Q: A helix glutamate, hydrogen-bonded by heavy-chain tyrosines, stands out where this antibody Fv meets its target, a DUF1476 domain-containing protein from Polymorphobacter.

The target is: MTTFDEREAGFEAKFTHDADVEFRIVARANKLLGTWAAGKLGMTPEASEDYARTVVHAEFEKAGHQGVFDKIFSDLAVRGIGISAADVRAAMDATQAEARHQIMDVA

The starting design is: VH: EVQLLESGPELVRLGASVKVSCKASGYFSIFNYMYWVKQSHGKSLEWIGYINPFDGETSYNQKFKGKATLTVDKSSSTAFMHLNSLTSEDSAVYYCARYDGADDDDYDNYYWGQGTSVTVSS VL: DIVMTQAAPSVPVTPGESVSISCRSSKSLDLFSGKSLLYWFLQRPGQSPQLLIYRASNRQSGVPDRFSGSGSGTAFTLRISKVEAEDVGVYYCMQGLFAPATFGGGTKLDVK

In silico complex, binder last:
Amino acid sequence: MTTFDEREAGFEAKFTHDADVEFRIVARANKLLGTWAAGKLGMTPEASEDYARTVVHAEFEKAGHQGVFDKIFSDLAVRGIGISAADVRAAMDATQAEARHQIMDVA
Amino acid sequence: EVQLLESGPELVRLGASVKVSCKASGYFSIFNYMYWVKQSHGKSLEWIGYINPFDGETSYNQKFKGKATLTVDKSSSTAFMHLNSLTSEDSAVYYCARYDGADDDDYDNYYWGQGTSVTVSS
Amino acid sequence: DIVMTQAAPSVPVTPGESVSISCRSSKSLDLFSGKSLLYWFLQRPGQSPQLLIYRASNRQSGVPDRFSGSGSGTAFTLRISKVEAEDVGVYYCMQGLFAPATFGGGTKLDVK
């Protein structure tokens, strides 16, 4: 195998790995966000785990992160939790950054 | 199948401390929370708090903050509840309970210890 | 804390009859998935609690089908059809949605 062929194989492996890492980061971020929201809702640990799974699944309902935002904001509003749209978006940003840190430090 | 074995009955003096143990046996799951529950004579059940046996994370019912301390020894699969500054109001049966659910959420179960009687005397 | 209310401290029963035990919560116990985190336990004399019904309406493995749970939101019912002698004890509802989990005061089956 030539040096060029080895570099091409390495690029393809890195691309597949990077896509897998990004998928894991998004899933982790949405789990962290769901746990954050469950905490605002005052849930038990088992209820929090169940809720976080629903947040992870909401990522696949709409383009971008709008499905996740809509679910979190609506769920908090239904329960009378006084968390603003800006606070939810800040939590989404913070949990994305934390998820990336957790995945990249372990990897 | 999970079995929870609690330590035996305790007769303790006012102002003393007591430590109740709860040893888990059978099939093991490190992600299941361990709950502690108080039942005073002739009364209903009260949740004290829980501990995650994997990382030691705890949460307490506010009523029991400062009264109860929950810990775990992973090497022996044993959870502990420490009660301090005992009064007659602390006389009760104390249960440990472990939540166990299927990985796919097909069902829930709660496994209970046999209970530990704590009697506070003067 | 969520208050769980079982209005009847005892329910009279004749063997073979059907009975209902009621439970109310101070807040809705509905999960956002549409399930209710309401549990029914039986405590027989001298024994630890035993789970009968989980998530309001699901029978635990080994529980006879004469036990059924229903309800949602803040109002829940445990029904026991054709009560048998082994059904004697205190029935507790518990909410498992909001920390701390809380129990009702219990309802004793009072055998005539």
């Amino acid at each position: 195998m030539t040096t060029f062929d080895e570099r091409e194989a390495g690029f393809e492996a890195k691309f597949t790995h990077d896509a897998d890492v990004e998928f894991r980061i998004v899933a982790r971020a949405n789990k962290l966000l769901g746990t954050w929201a469950a905490g605002k809702l005052g849930m038990t640990p088992e209820a929090s785990e169940d809720y976080a799974r629903t947040v992870v699944h909401a990522e696949f309902e709409k383009a971008g992160h709008q499905g996740v935002f809509d679910k979190i904001f609506s769920d908090l509003a239904v329960r009378g939790i006084g968390i603003s749209a800006a606070d939810v978006r800040a939590a989404m940003d913070a949990t994305q950054a934390e998820a990336r840190h957790q995945i990249m430090d372990v990897a | 199948e999970v079995q929870l074995l609690e330590s035996g009955p305790e007769l303790v003096r006012l102002g003393a401390s007591v430590k109740v143990s709860c040893k888990a046996s059978g099939y093991f799951s490190i992600f299941n929370y361990m709950y502690w529950v108080k039942q005073s004579h002739g009364k209903s059940l009260e949740w004290i708090g829980y501990i995650n046996p994997f990382d030691g994370e705890t949460s307490y019912n506010q009523k029991f903050k400062g009264k109860a301390t929950l810990t775990v020894d992973k090497s022996s699969s044993t959870a502990f509840m420490h009660l301090n500054s005992l009064t007659s109001e602390d006389s009760a049966v104390y249960y440990c309970a472990r939540y166990d659910g299927a990985d796919d959420d097909d069902y829930d179960n709660y496994y209970w210890g046999q209970g530990t009687s704590v009697t506070v005397s003067s | 804390d969520i208050v769980m209310t079982q209005a009847a401290p005892s329910v009279p029963v004749t063997p073979g009859e059907s009975v209902s035990i009621s439970c109310r919560s101070s807040k809705s116990l509905d999960l956002f998935s549409g399930k209710s985190l309401l549990y029914w336990f039986l405590q027989r004399p001298g024994q630890s609690p035993q789970l009968l019904i989980y998530r309001a309406s699901n029978r635990q493995s080994g529980v006879p089908d004469r036990f059924s749970g229903s309800g949602s939101g803040t109002a829940f019912t445990l029904r026991i059809s054709k009560v048998e002698a082994e059904d004697v004890g205190v029935y507790y509802c518990m909410q498992g949605l909001f920390a701390p989990a809380t129990f009702g005061g219990g309802t004793k089956l009072d055998v005539k």

How do they fit together?

A: Every structure and outcome here is computed, not measured. Numbering is sequential along each chain; binder residues carry VH or VL, and the rest are the target's. That glutamate is E46, held by VH Y35 and VH Y110. VH Y33 and VH Y50 rest on P45, the CDR-L3 backbone hydrogen-bonds to G42 and T44, and VL F32 lies against L41, M43, Y51, D75 and R79. Each trial is built on and compared with the reference, the best design so far.

Q: Does VH Y110L + VL D30L + VL S33A + VL F98L reduce the binder's hold?

A: Yes, the predicted hold is reduced. In CDR-H3, VH L110 lacks the hydroxyl that bonded to E46, and in CDR-L1, VL L30 loses a backbone hydrogen bond to R79. VL position 33 has no steady contact either way, while VL position 98 only grazes the target. The lost bonds are plausible causes, though neither is isolated.

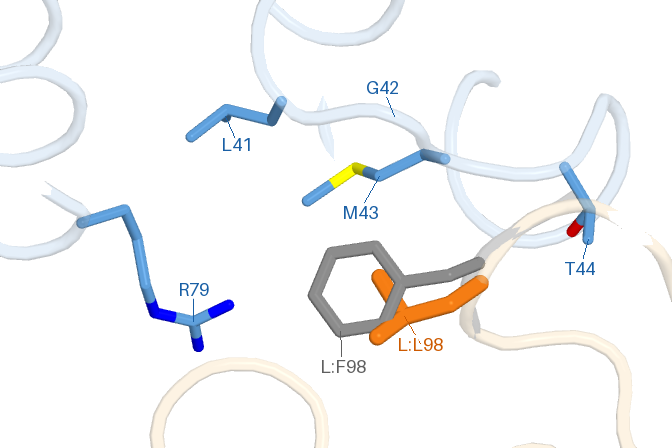
VL F98L beside G42, T44 and R79, with the old side chain gray, the new one orange and target residues blue. The close-ups each come from a single predicted structure, whose polar contacts are dashed; a bond that most other predictions lack is treated as absent in the text.

Q: What does VL A99L do to the strength of the complex?

A: Nothing notable is predicted. This CDR-L3 residue keeps its backbone bond to G42 and extends its packing from T44 to G42 and M43. However, VL L37 leaves A47, which may offset the gain.

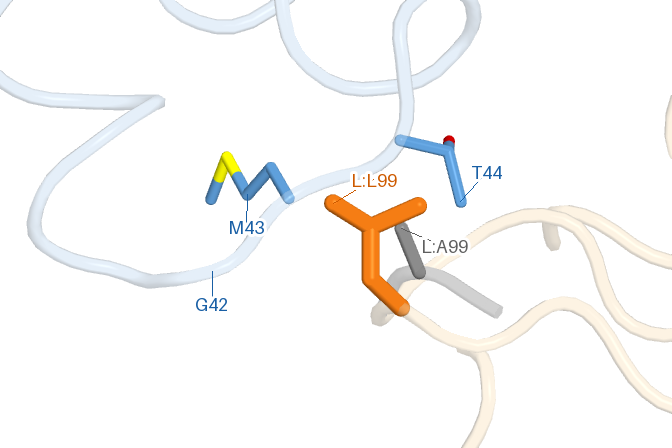
VL A99L beside G42, M43 and T44.

Q: What happens to binding with VL D30V + VL G96A + VL A99L?

A: Predicted binding probably stays level. VL A96 keeps the backbone bond to T44 and adds contact with E46, and VL L99 again reaches M43. Against that, R79 loses both its bond from VL position 30 and its packing with VL F32. The starting design remains the reference.

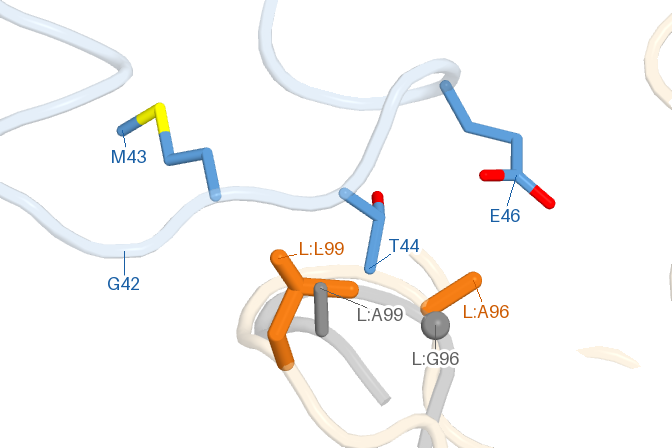
VL A99L and VL G96A with G42, M43, T44 and E46.

Q: Does the VH Y99W + VH G101R + VL L31D variant hold on more tightly?

A: Seemingly yes, by prediction, and it becomes the reference. In CDR-H3, the broader ring of VH W99 covers P45, E46 and E49, where tyrosine met only E46. VH R101, replacing a glycine without steady contact, bonds to the E46 backbone and forms a salt bridge with D50, though it sits near the positive R53. VL D31 trades packing on D50 for a like charge beside it, so the heavy-chain gains may be outweighing a cost.

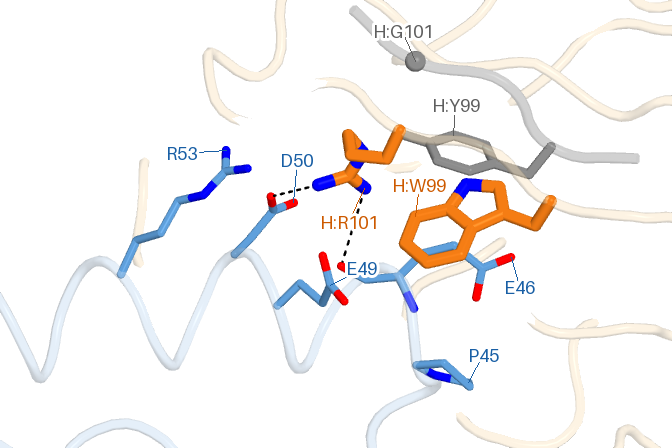
VH Y99W and VH G101R with P45, E46, E49, D50 and R53.

Q: Does VH Y33W + VH Y50L + VH R101K + VL G96Y loosen the hold?

A: Yes, the predicted hold is greatly reduced. These substitutions replace the tyrosines on P45, the arginine at D50 and the glycine at T44. A tyrosine might not fit in that glycine's place, but no reliable bound structure emerges to show the cause.

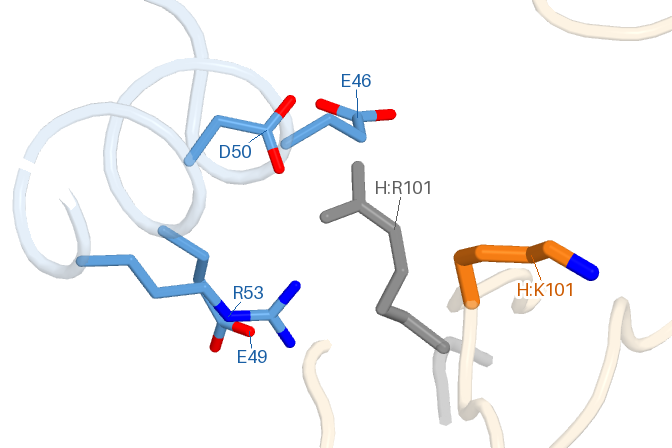
VH R101K, laid onto the reference pose, with E46, D50 and R53.

Q: How does VH Y33N + VH A102G + VL F98S affect the strength of the complex?

A: It greatly weakens the modelled complex, and the binder shifts. VH N33 gives up the ring's packing on P45, VH G102 loses a backbone bond to R53, and VL S98 brushes only T44. Removing aromatic surface from both chains may unseat the binder.

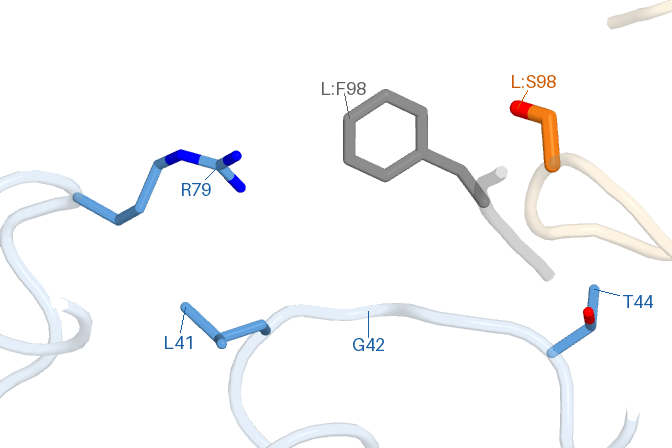
VL F98S with L41, G42, T44 and R79.

Q: What happens to binding when the current reference carries VL A99L?

A: It probably stays level in the prediction. Leucine keeps the G42 bond and T44 packing and adds M43, while VH R101 loses its bond to the E46 backbone. The larger side chain seems tolerated, but is not carried forward here.

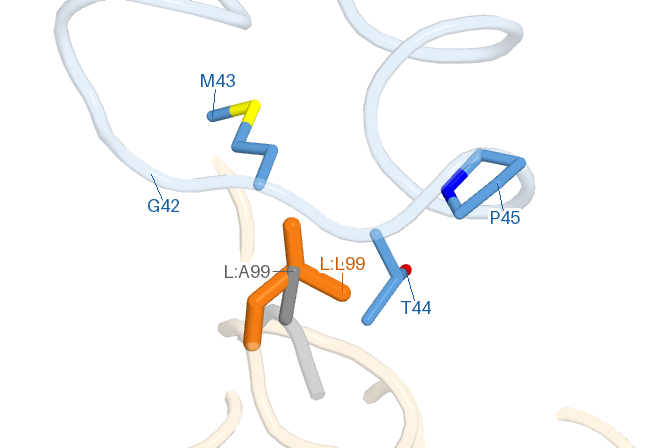
VL A99L with G42, M43, T44 and P45.

Q: Does VH W99H + VL F32Y + VL Y39V grip more tightly?

A: Seemingly not; its predicted grip loosens sharply. VH H99 offers a smaller ring to P45, E46 and E49, VL Y32 brings a hydroxyl to a partly hydrophobic patch, and VL V39 removes a ring that skimmed E46. The variant cannot be placed with confidence, so its contacts offer no explanation.

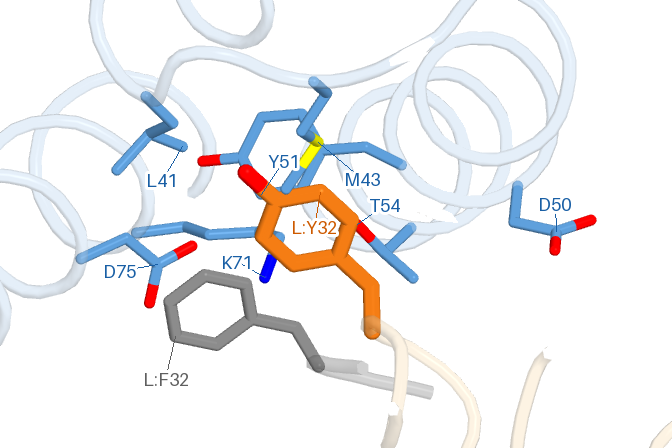
VL F32Y, laid onto the reference pose, with L41, M43, Y51 and D75.

Q: Does VL L37R reduce how well the binder holds on?

A: No, the predicted hold becomes firmer, and this is the new reference. The CDR-L1 arginine keeps leucine's packing on A47 and takes over a salt bridge to D50 from VL K35. Its long stem and charged tip seem to suit a small hydrophobic residue next to an acid. VL D31 also no longer crowds D50, while VL D30 regains its bond to R79 and VL L97 its packing on M43.

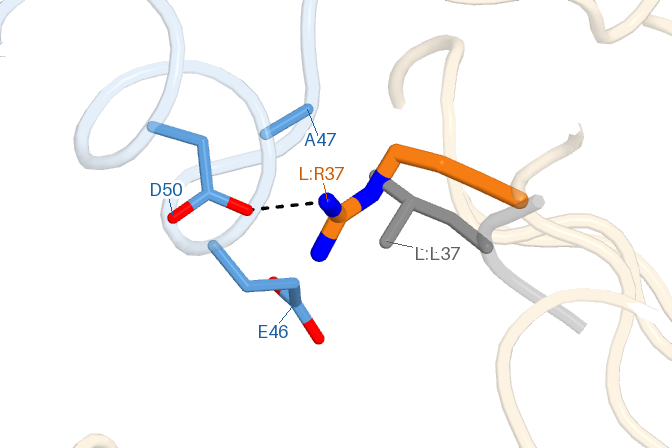
VL L37R with E46, A47 and D50.

Q: What does VL F98Q do to the strength of the complex?

A: It is predicted to weaken it. Phenylalanine only brushes L41 through T44 and R79, and glutamine brushes just G42 and T44. Yet VL L97 comes off M43, VL D30 loses R79, and VL D31 again approaches D50. A hydrophobic side chain here may help position the neighbouring loops.

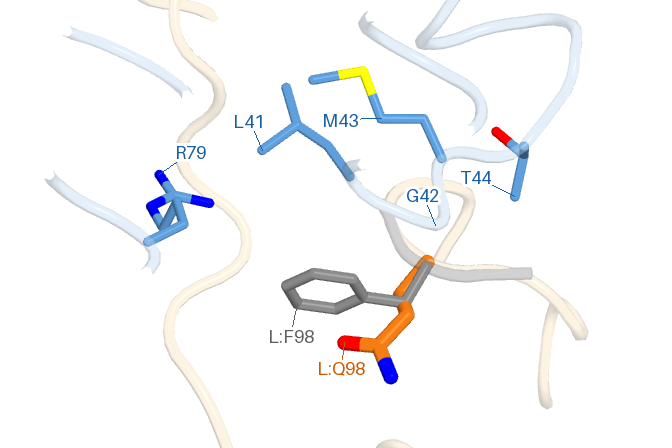
VL F98Q with L41, G42, M43, T44 and R79.

Q: What becomes of binding with VL D30I + VL D31Y + VL F32D + VL L97A?

A: Predicted binding probably deteriorates, and by a lot. The substitutions remove the VL F32 ring and shorten VL L97, both of which lay against M43. Losing that hydrophobic cover is a plausible cause, but there is no dependable structure to confirm it.

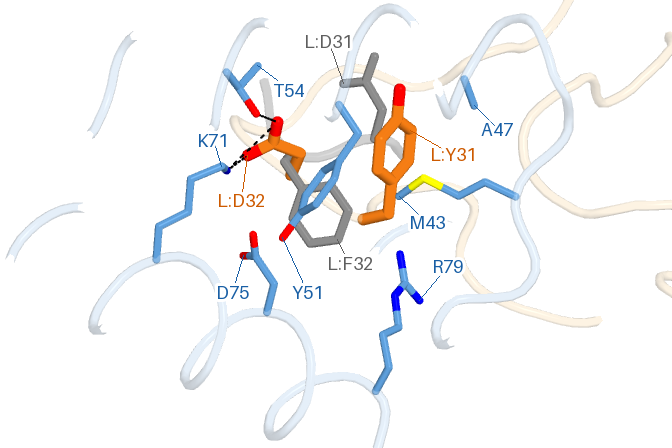
VL F32D and VL D31Y with M43, Y51, D75 and R79.

Q: Does the VL D30P + VL G96S + VL F98Q variant hold more tightly?

A: Seemingly not; its computed grip loosens. VL P30 loses the R79 bond, while VL S96 keeps the T44 bond and adds contact with E46. VL L97 leaves M43, as with VL F98Q alone, so that substitution may suffice to explain the decline.

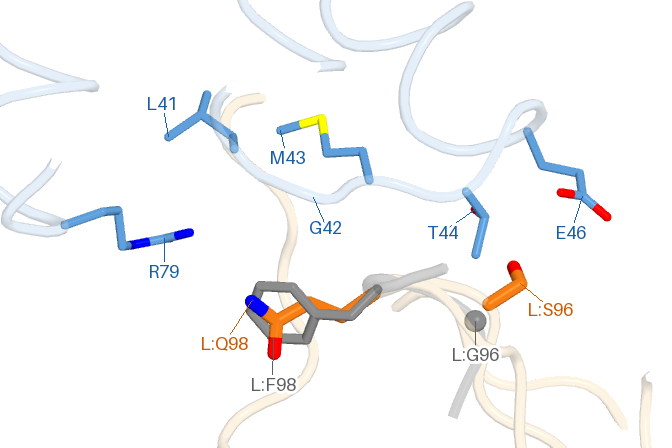
VL G96S and VL F98Q with G42, M43, T44 and E46.

Q: Does VH Y33V + VL D30W + VL F32E reduce the hold?

A: Yes, the expected hold is reduced. VH V33 still meets P45 but loses the tyrosine's hydrogen bond to E49, and VL W30 keeps the backbone bond to R79. VL E32 gains a salt bridge with R79, but abandons L41 and M43 and puts a negative charge beside D75, apparently a poor exchange.

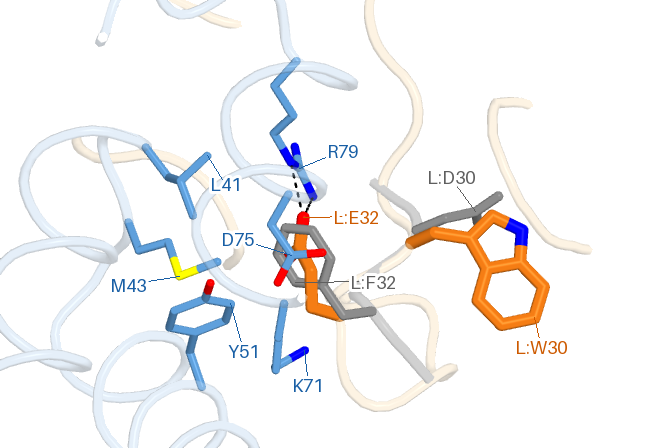
VL F32E and VL D30W with L41, M43, Y51, D75 and R79.

Q: How does VH M34I change the strength of the complex?

A: No notable change is predicted, and the reference stays. Neither side chain at this CDR-H1 position makes lasting contact with the target.

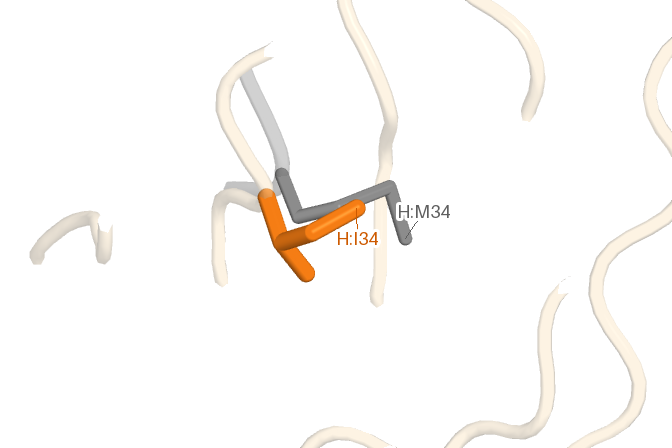
VH M34I, with no target residue close enough to be drawn.

Q: What happens to binding with VH D108E + VL F98L + VL A99L + VL A101H?

A: Predicted binding probably improves, and these substitutions are kept. In CDR-L3, VL H101 packs against T44 and E46 and hydrogen-bonds to E46, where alanine only grazed T44. VL L99 adds M43, and VL L98 stays hydrophobic and lightly engaged. There are apparent costs: VH E108 brings a like charge near D50, VL D30 loses R79, VL F32 leaves L41 and VL L97 leaves M43. The histidine is a plausible contributor, but no trial isolates it.

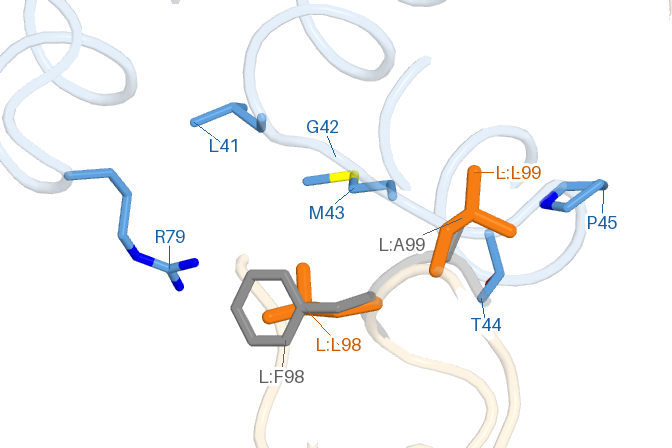
VL A99L and VL F98L with L41, G42, M43 and T44.

Q: Which design is best overall?

A: That one, which carries VH Y99W + VH G101R + VH D108E + VL L31D + VL L37R + VL F98L + VL A99L + VL A101H. It is predicted to bind far better than the start, with a confidently modelled interface.

Its sequence is: VH: EVQLLESGPELVRLGASVKVSCKASGYFSIFNYMYWVKQSHGKSLEWIGYINPFDGETSYNQKFKGKATLTVDKSSSTAFMHLNSLTSEDSAVYYCARWDRADDDDYENYYWGQGTSVTVSS VL: DIVMTQAAPSVPVTPGESVSISCRSSKSLDDFSGKSRLYWFLQRPGQSPQLLIYRASNRQSGVPDRFSGSGSGTAFTLRISKVEAEDVGVYYCMQGLLLPHTFGGGTKLDVK

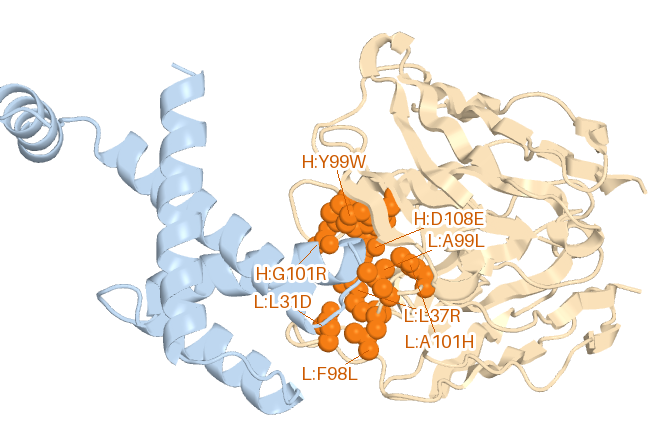
The whole final complex, with the target pale blue, the binder pale orange and side chains that differ from the start as orange spheres.

Q: What does this target want from a binder?

A: The predictions favor rings and hydrogen-bond donors around P45 and E46: VH Y33, VH Y35, VH Y50, VH W99, VH Y110 and VL H101. They favor positive charge at D50, from VH R101 and VL R37, though only the latter is shown to help on its own. The G42 to T44 loop is held by backbone bonds from VL positions 96, 97 and 99, where extra packing alone brings little. VL position 98 does best with a hydrophobic side chain, and VL position 32 with phenylalanine against M43 and Y51.

They disfavor a polar residue at VL position 98. With less certainty, because the substitutions come in groups, they also disfavor an acid at VL position 32, a bulky ring at VL position 96, and smaller replacements for the aromatics around P45 and E46.